Fitting a nanobody to the strands and acidic loop of Hsp20

This site on the heat shock protein Hsp20 from Desulfobulbaceae posed a problem of mixed chemistry. Its strands displayed hydrophobic side chains among charged ones, next to an acidic loop, so a binder had to cover nonpolar surface without leaving buried charges unpaired. Every structure and binding effect described here was predicted by computation, and none was measured.

Target sequence: MDERSKRILLEKGMNRMARELGRRGINPMAGAWSVPTDIFETDQEFVVCLELAGVDPTAIQVIAEETRLTVSGERKYNFPAEVRRVHQLEIERGHFEKRISLPWPIDVAAAGTEFRQGFLVITMPKQRRRVTIPVSAG

Starting nanobody: DVQLQASGGGSVQAGGSLRLSCVASQNISNFIILGWYRQVPGSQRERVALIVLEFTIYAGSVEGRFTISRDNAKNSIYLQMNNLKPEDSAVYYCRAAGSRSYWGQGTQVTVSS

Predicted structure:
């Protein structure tokens, strides 16, 4: 087995162990669950899509900085009172915080959001950088 | 290059409806953002309705009245505009965006009271 394959297997095993510790509440990370997130880029903006089904959109906080986006909130636990048995619980609940670093500065004032069908979509225009380079008479 | 041809504008009285169409010269499924924007003379172009991946986003002023849709087989994007108001009067532009933005030539919508 080549070195690339060994590295891939090691990383996969470490990632699986980290997810299991987090799922069991053993990981000392801030007690927040990991929000599934896709990040896309066009010529003019970044598009971030977060899976937040069941979250009250009025309770979601989105903080945009020049190169960072932080999305936080809570997905409440609604356990049915009339349950004979619980056979499996995998849906993540409780406090969440997703921190996203962007490779290019954004125009924080022009960011837009929409929550629909359990997804939060955030559009963040890139900062426009245009400078006039002086031509020196030499 | 991708060319977008916008059509469907016109004059209508308040409360009326119009349907805008935008035909692309290439497969619209290639783009991350498809959408409609509008511009009144002297103002910046503003977002009206977008399809971002598979999700629709509307400006608050048009939500509930406008519906954006697409037909990938016809490489077309549509904007159904119902219950039109005078403040909806503008030139409407379609956009397809990915590594570059491509814009339609615009179609005029005029709503009289």
């Amino acid at each position: 087995m080549d070195e690339r394959s060994k590295r891939i297997l090691l990383e996969k095993g470490m990632n699986r162990m980290a997810r299991e510790l987090g799922r069991r509440g053993i990981n000392p990370m801030a007690g927040a669950w990991s929000v599934p997130t896709d990040i896309f880029e066009t010529d003019q903006e970044f598009v971030v899509c977060l899976e937040l089904a069941g979250v009250d959109p009025t309770a979601i906080q989105v903080i945009a900085e020049e190169t960072r986006l932080t999305v936080s909130g809570e997905r409440k636990y609604n356990f049915p009172a009339e349950v004979r048995r619980v056979h499996q619980l995998e849906i993540e609940r409780g406090h969440f915080e997703k921190r996203i670093s962007l490779p290019w500065p954004i125009d924080v004032a022009a960011a837009g959001t929409e929550f629909r069908q359990g997804f939060l979509v955030i559009t963040m225009p890139k900062q426009r950088r245009r400078v006039t380079i002086p031509v020196s008479a030499g | 290059d991708v060319q977008l041809q916008a059509s469907g504008g016109g004059s209508v009285q308040a409360g009326g409806s119009l349907r805008l169409s935008c035909v692309a010269s290439q497969n619209i499924s290639n783009f991350i953002i498809l959408g409609w924007y509008r511009q009144v003379p002297g103002s910046q172009r503003e977002r009206v309705a977008l399809i971002v991946l598979e999700f629709t986003i509307y400006a608050g002023s048009v939500e509930g009245r406008f519906t954006i849709s697409r037909d990938n087989a016809k490489n077309s994007i549509y904007l159904q505009m119902n219950n039109l108001k005078p403040e909806d009067s503008a030139v409407y532009y379609c956009r397809a965006a990915g590594s570059r933005s491509y814009w339609g030539q615009g179609t005029q919508v005029t709503v009289s009271s």

Residues are numbered sequentially along each chain, without an antibody scheme. All mutations were in the binder, and each candidate was compared with its parent sequence, the best design up to that point.

The first candidate combined isoleucine 33 to valine, phenylalanine 55 to tyrosine, alanine 97 to glutamate and serine 101 to threonine. It was predicted to bind far less tightly and was discarded. No reliable complex emerged, but Ala97 had lain near target Asp43, so a glutamate there may have been repelled.

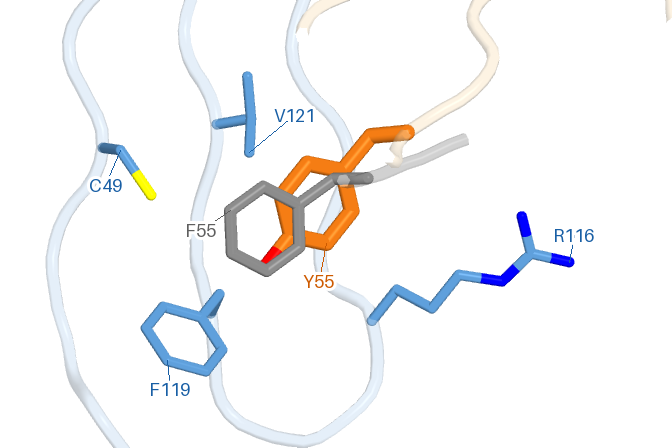
Phenylalanine 55 (gray) to tyrosine (orange), with target Cys49, Arg116, Phe119 and Val121 in blue. These views use one predicted model apiece and draw its polar contacts as dashes; the text goes by what most predictions agree on, which may be fewer bonds.

The variant with isoleucine 32 to phenylalanine and valine 52 to aspartate showed greatly reduced predicted binding and was dropped. Its placement was uncertain. Val52 had rested against target Val47 and Val121, where burying a carboxylate would probably be costly.

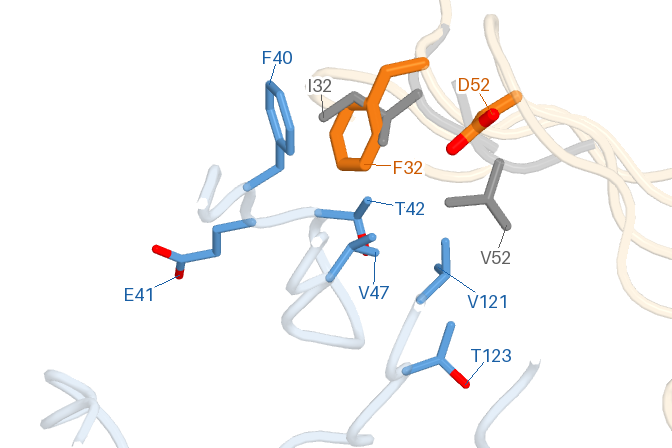
Isoleucine 32 to phenylalanine and valine 52 to aspartate, overlaid on the parent pose by target Phe40, Val47 and Val121.

Introducing isoleucine 57 to threonine, tyrosine 58 to glycine, alanine 97 to arginine and serine 99 to lysine sharply decreased computed affinity, and the parent stood. No dependable structure explained why, although adding positive charge near target Asp43 was evidently not sufficient.

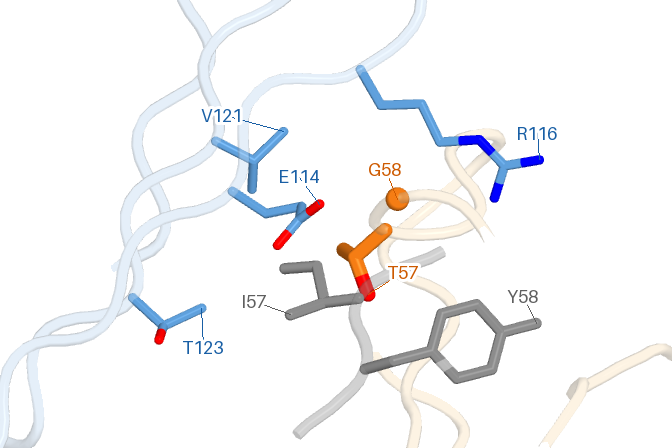
Isoleucine 57 to threonine and tyrosine 58 to glycine, overlaid on the parent pose by target Glu114 and Val121.

The effect of isoleucine 32 to leucine with serine 99 to alanine was improved predicted binding, and both entered the parent sequence. Leu32, in CDR1, kept its contacts with target Phe40 and Thr42 and also reached Val47, suggesting that its branching fitted better. Binder Ile57 gained packing against target Gly112, Thr113 and Thr123.

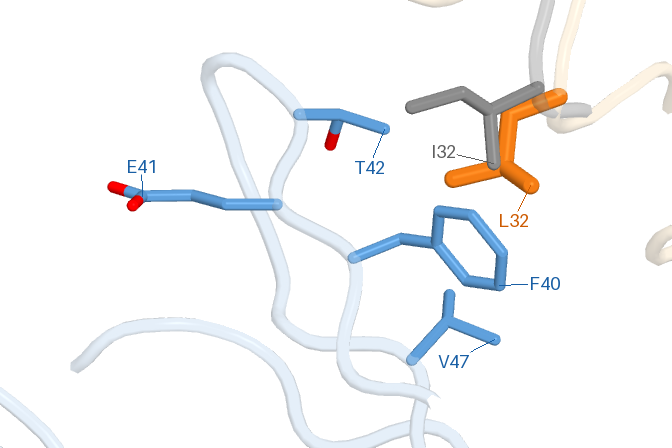
Isoleucine 32 to leucine, with target Phe40, Thr42 and Val47.

Valine 52 to leucine with threonine 56 to asparagine was predicted roughly to preserve affinity and was not adopted. Asn56 gained a backbone hydrogen bond with target Arg116, perhaps offset by position 52 losing target Thr123 and Ile57 losing some packing.

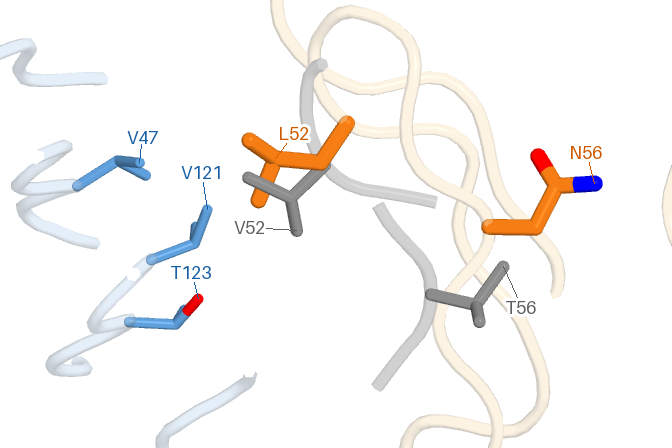
Valine 52 to leucine and threonine 56 to asparagine, with target Val47, Val121 and Thr123.

For isoleucine 33 to valine, leucine 53 to phenylalanine, threonine 56 to serine and serine 101 to glycine, the prediction was impaired binding, so the parent stayed. Val33 lost target Thr42, Phe53 lost target Cys49, and binder positions 98 and 101 stopped hydrogen bonding to target Asp43. New contacts elsewhere apparently did not compensate.

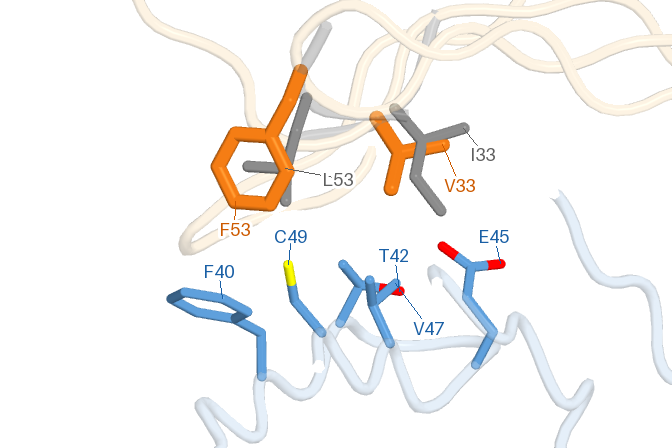
Isoleucine 33 to valine and leucine 53 to phenylalanine, with target Phe40, Thr42, Glu45 and Cys49.

The candidate carrying glutamate 54 to threonine and threonine 56 to serine was expected to bind about as tightly as its parent, which was retained. The original residues had only grazed target Arg116 and Glu114, and their replacements remained peripheral.

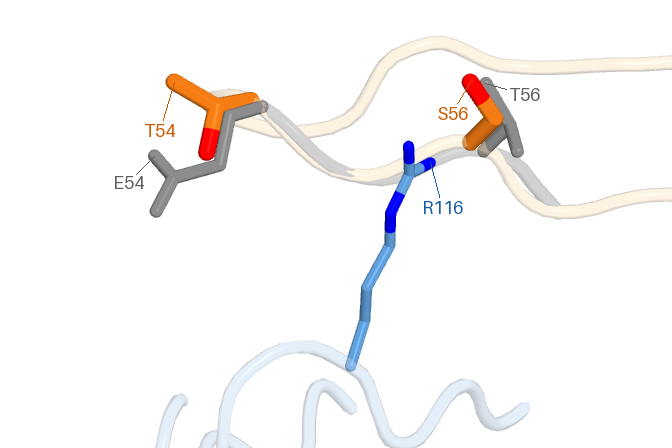
Glutamate 54 to threonine and threonine 56 to serine, with target Arg116.

A variant combining leucine 32 to methionine, leucine 53 to tyrosine, isoleucine 57 to valine and serine 101 to threonine showed much weaker computed binding and was set aside. Every mutation altered a contact residue, and without a credible complex none could be singled out.

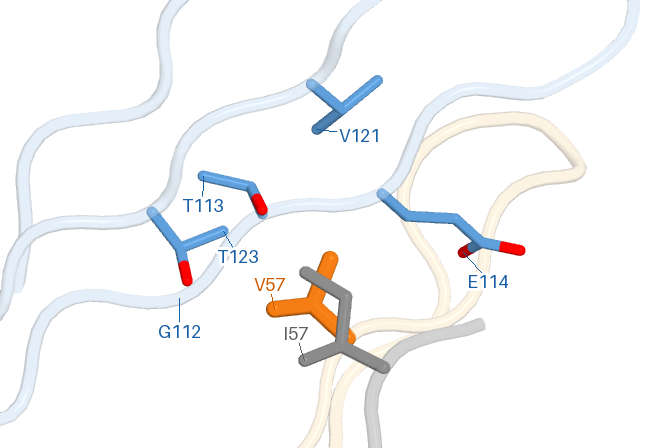
Isoleucine 57 to valine, with target Gly112, Thr113, Glu114 and Thr123.

Introducing leucine 53 to tyrosine and glycine 98 to asparagine decreased predicted affinity, and neither was kept. Tyr53 still met target Phe40 and Cys49, while the backbone bond to target Asp43 passed from binder position 98 to 99. Leu32 and Val52 both lost packing, possibly displaced by the larger ring.

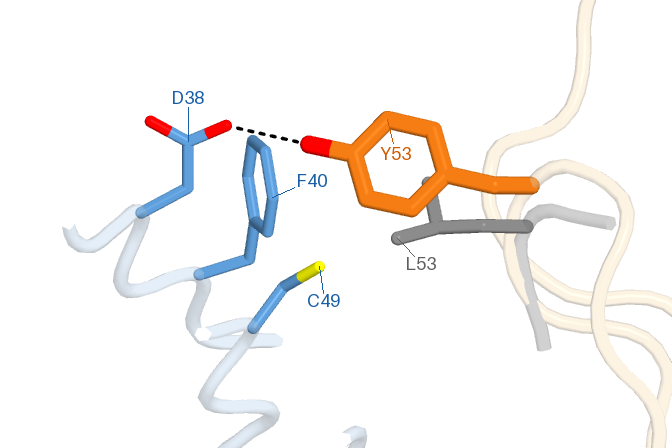
Leucine 53 to tyrosine, with target Asp38, Phe40 and Cys49.

With isoleucine 33 to leucine, isoleucine 57 to leucine, glycine 98 to serine and arginine 100 to glutamate, modelled binding was comparable, and the parent remained. Leu33 lost target Thr42, and Leu57 lost target Gly112 and Thr123. The contacts did not explain why this cost so little.

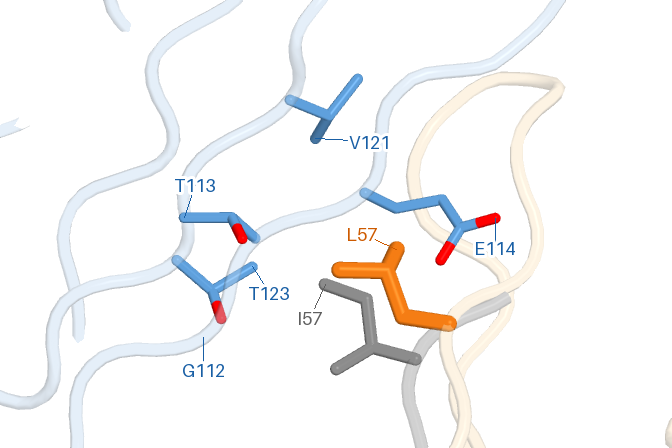
Isoleucine 57 to leucine, with target Gly112, Thr113, Glu114 and Thr123.

Glutamate 54 to glycine, threonine 56 to asparagine, isoleucine 57 to methionine and glycine 98 to asparagine were together predicted to enhance affinity, and all were carried forward. Met57 covered the same target residues as isoleucine, Leu53 gained target Val47, and Ala99 took over the backbone bond to target Asp43. A more flexible CDR2 may have settled better, though no mutation was tested alone.

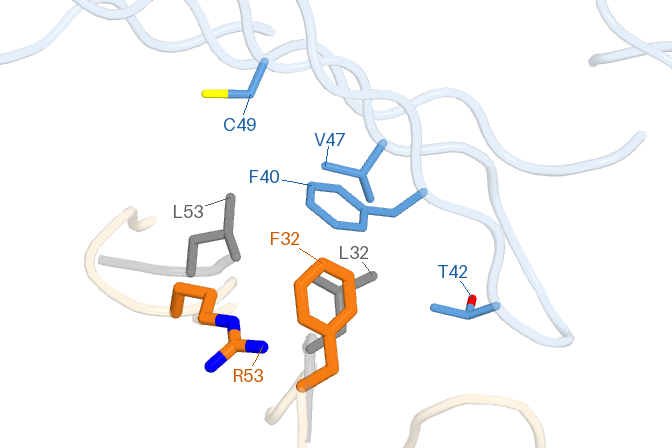
Leucine 32 to phenylalanine and leucine 53 to arginine, with target Phe40, Val47 and Cys49.



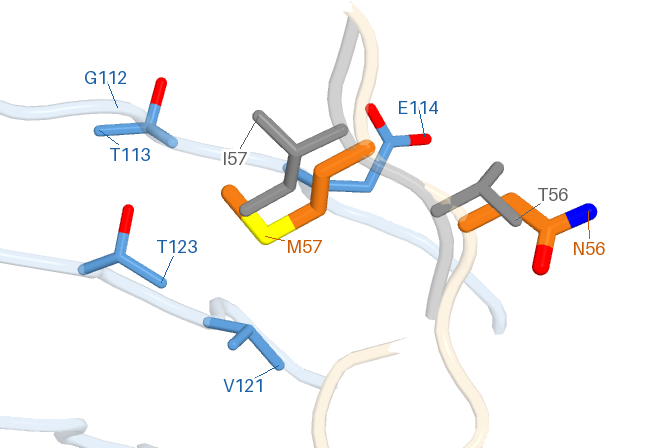
Isoleucine 57 to methionine and threonine 56 to asparagine, with target Gly112, Thr113, Glu114 and Thr123.

Immediately before that candidate, the same earlier parent had received asparagine 30 to aspartate, leucine 32 to phenylalanine, leucine 53 to arginine and alanine 99 to serine. The prediction had been impaired binding, and those mutations were dropped. Phe32 kept the leucine's partners, but Arg53 left target Phe40 and Cys49, as might be expected of a charge facing nonpolar surface.

Built on the new parent, the variant with arginine 95 to lysine and serine 101 to glycine was computed to bind about as tightly and was not adopted. Lys95 kept the salt bridge to target Glu45 but lost that to Asp43, which Gly101 held only through its backbone. The remaining bonds apparently sufficed.

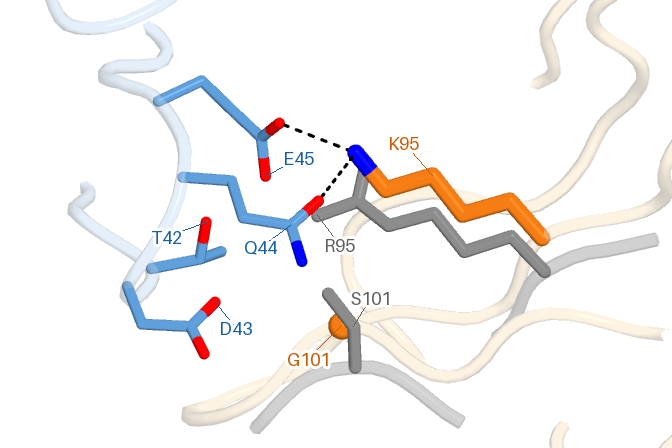
Arginine 95 to lysine and serine 101 to glycine, with target Asp43, Gln44 and Glu45.

The candidate with leucine 50 to proline, phenylalanine 55 to leucine, alanine 99 to tyrosine and arginine 100 to lysine showed improved predicted binding and became the parent sequence. Tyr99 kept the backbone bond to target Asp43 and added packing along target Glu41, Thr42 and Asp43, a plausible but unproven source of the gain. Leu55 exchanged target Phe119 for Glu114, while Pro50 and Lys100 made little or no contact.

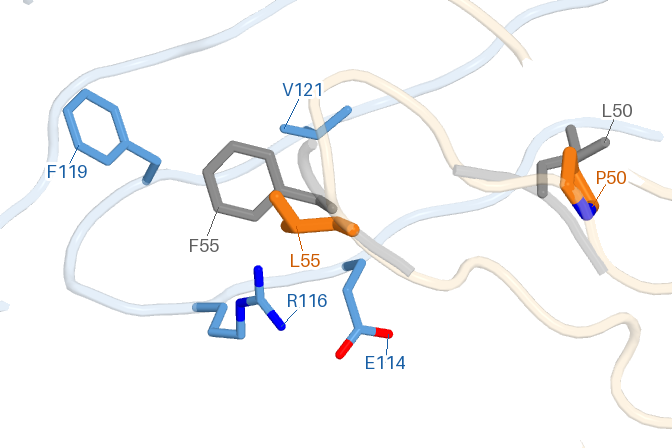
Phenylalanine 55 to leucine and leucine 50 to proline, with target Glu114, Arg116, Phe119 and Val121.

Introducing isoleucine 33 to threonine, leucine 55 to proline, asparagine 56 to threonine and tyrosine 99 to proline greatly decreased expected affinity, and the candidate was rejected. It could not be placed reliably. Proline restricts the backbone and lacks an amide hydrogen, so both CDR2 and CDR3 may have been disturbed.

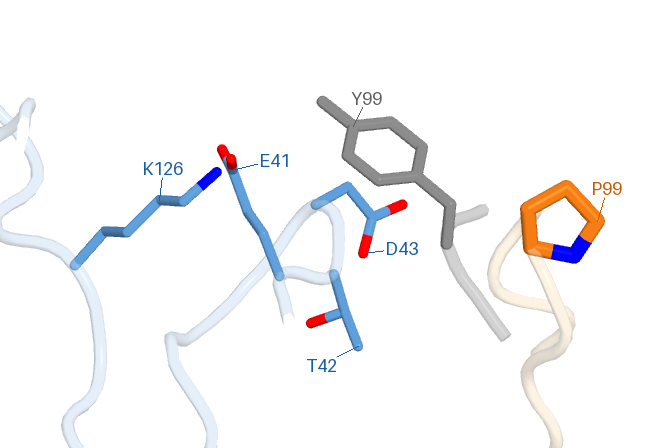
Tyrosine 99 to proline, overlaid on the parent pose by target Glu41, Thr42 and Asp43.

For leucine 53 to valine, glycine 54 to serine, arginine 95 to glycine and tyrosine 99 to phenylalanine, the prediction was severely impaired binding, leaving the parent in place. The geometry was uncertain, but glycine could not reproduce the salt bridges of Arg95, and valine probably reached less hydrophobic surface than Leu53.

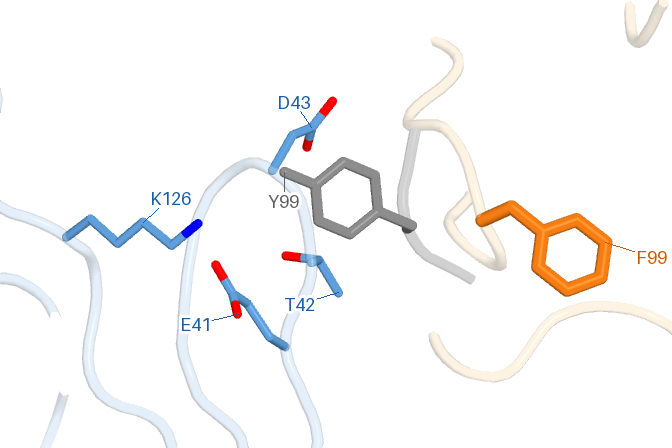
Tyrosine 99 to phenylalanine, overlaid on the parent pose by target Glu41, Thr42 and Asp43.

The best design therefore carried Leu32, Pro50, Gly54, Leu55, Asn56, Met57, Asn98, Tyr99 and Lys100. Its interface was modelled with confidence, and it was predicted to bind far better than the starting nanobody.

Final sequence: DVQLQASGGGSVQAGGSLRLSCVASQNISNFLILGWYRQVPGSQRERVAPIVLGLNMYAGSVEGRFTISRDNAKNSIYLQMNNLKPEDSAVYYCRAANYKSYWGQGTQVTVSS

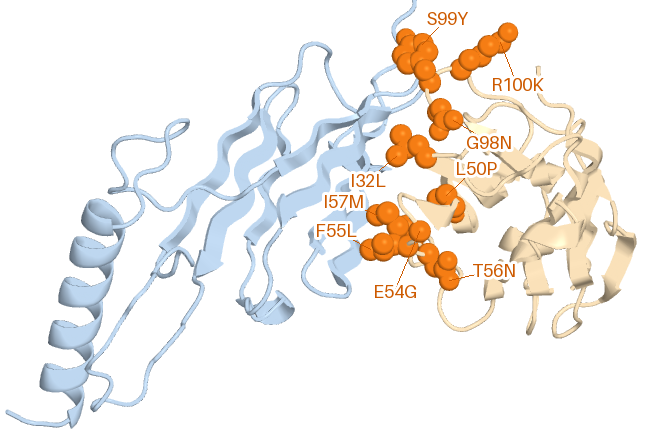
The final complex, with the target pale blue, the binder pale orange and mutated side chains as orange spheres.

Over the target's strands, the predictions favored nonpolar, nonaromatic side chains. Binder Leu32, Val52 and Leu53 covered the patch around target Phe40, Val47, Cys49 and Val121, with binder Ile33 alongside and Leu55 and Met57 extending toward target Glu114. At the acidic loop they favored a positive residue at binder position 95 to pair with target Glu45, backbone hydrogen bonds to target Asp43, and probably a tyrosine at binder position 99.

Disfavored candidates carried charge at binder positions 52, 53 or 97, aromatic rings at 53, threonine at 101, proline at 55 or 99, or glycine at 95. Each of these came with other mutations, so they are choices to treat with caution rather than established causes of failure.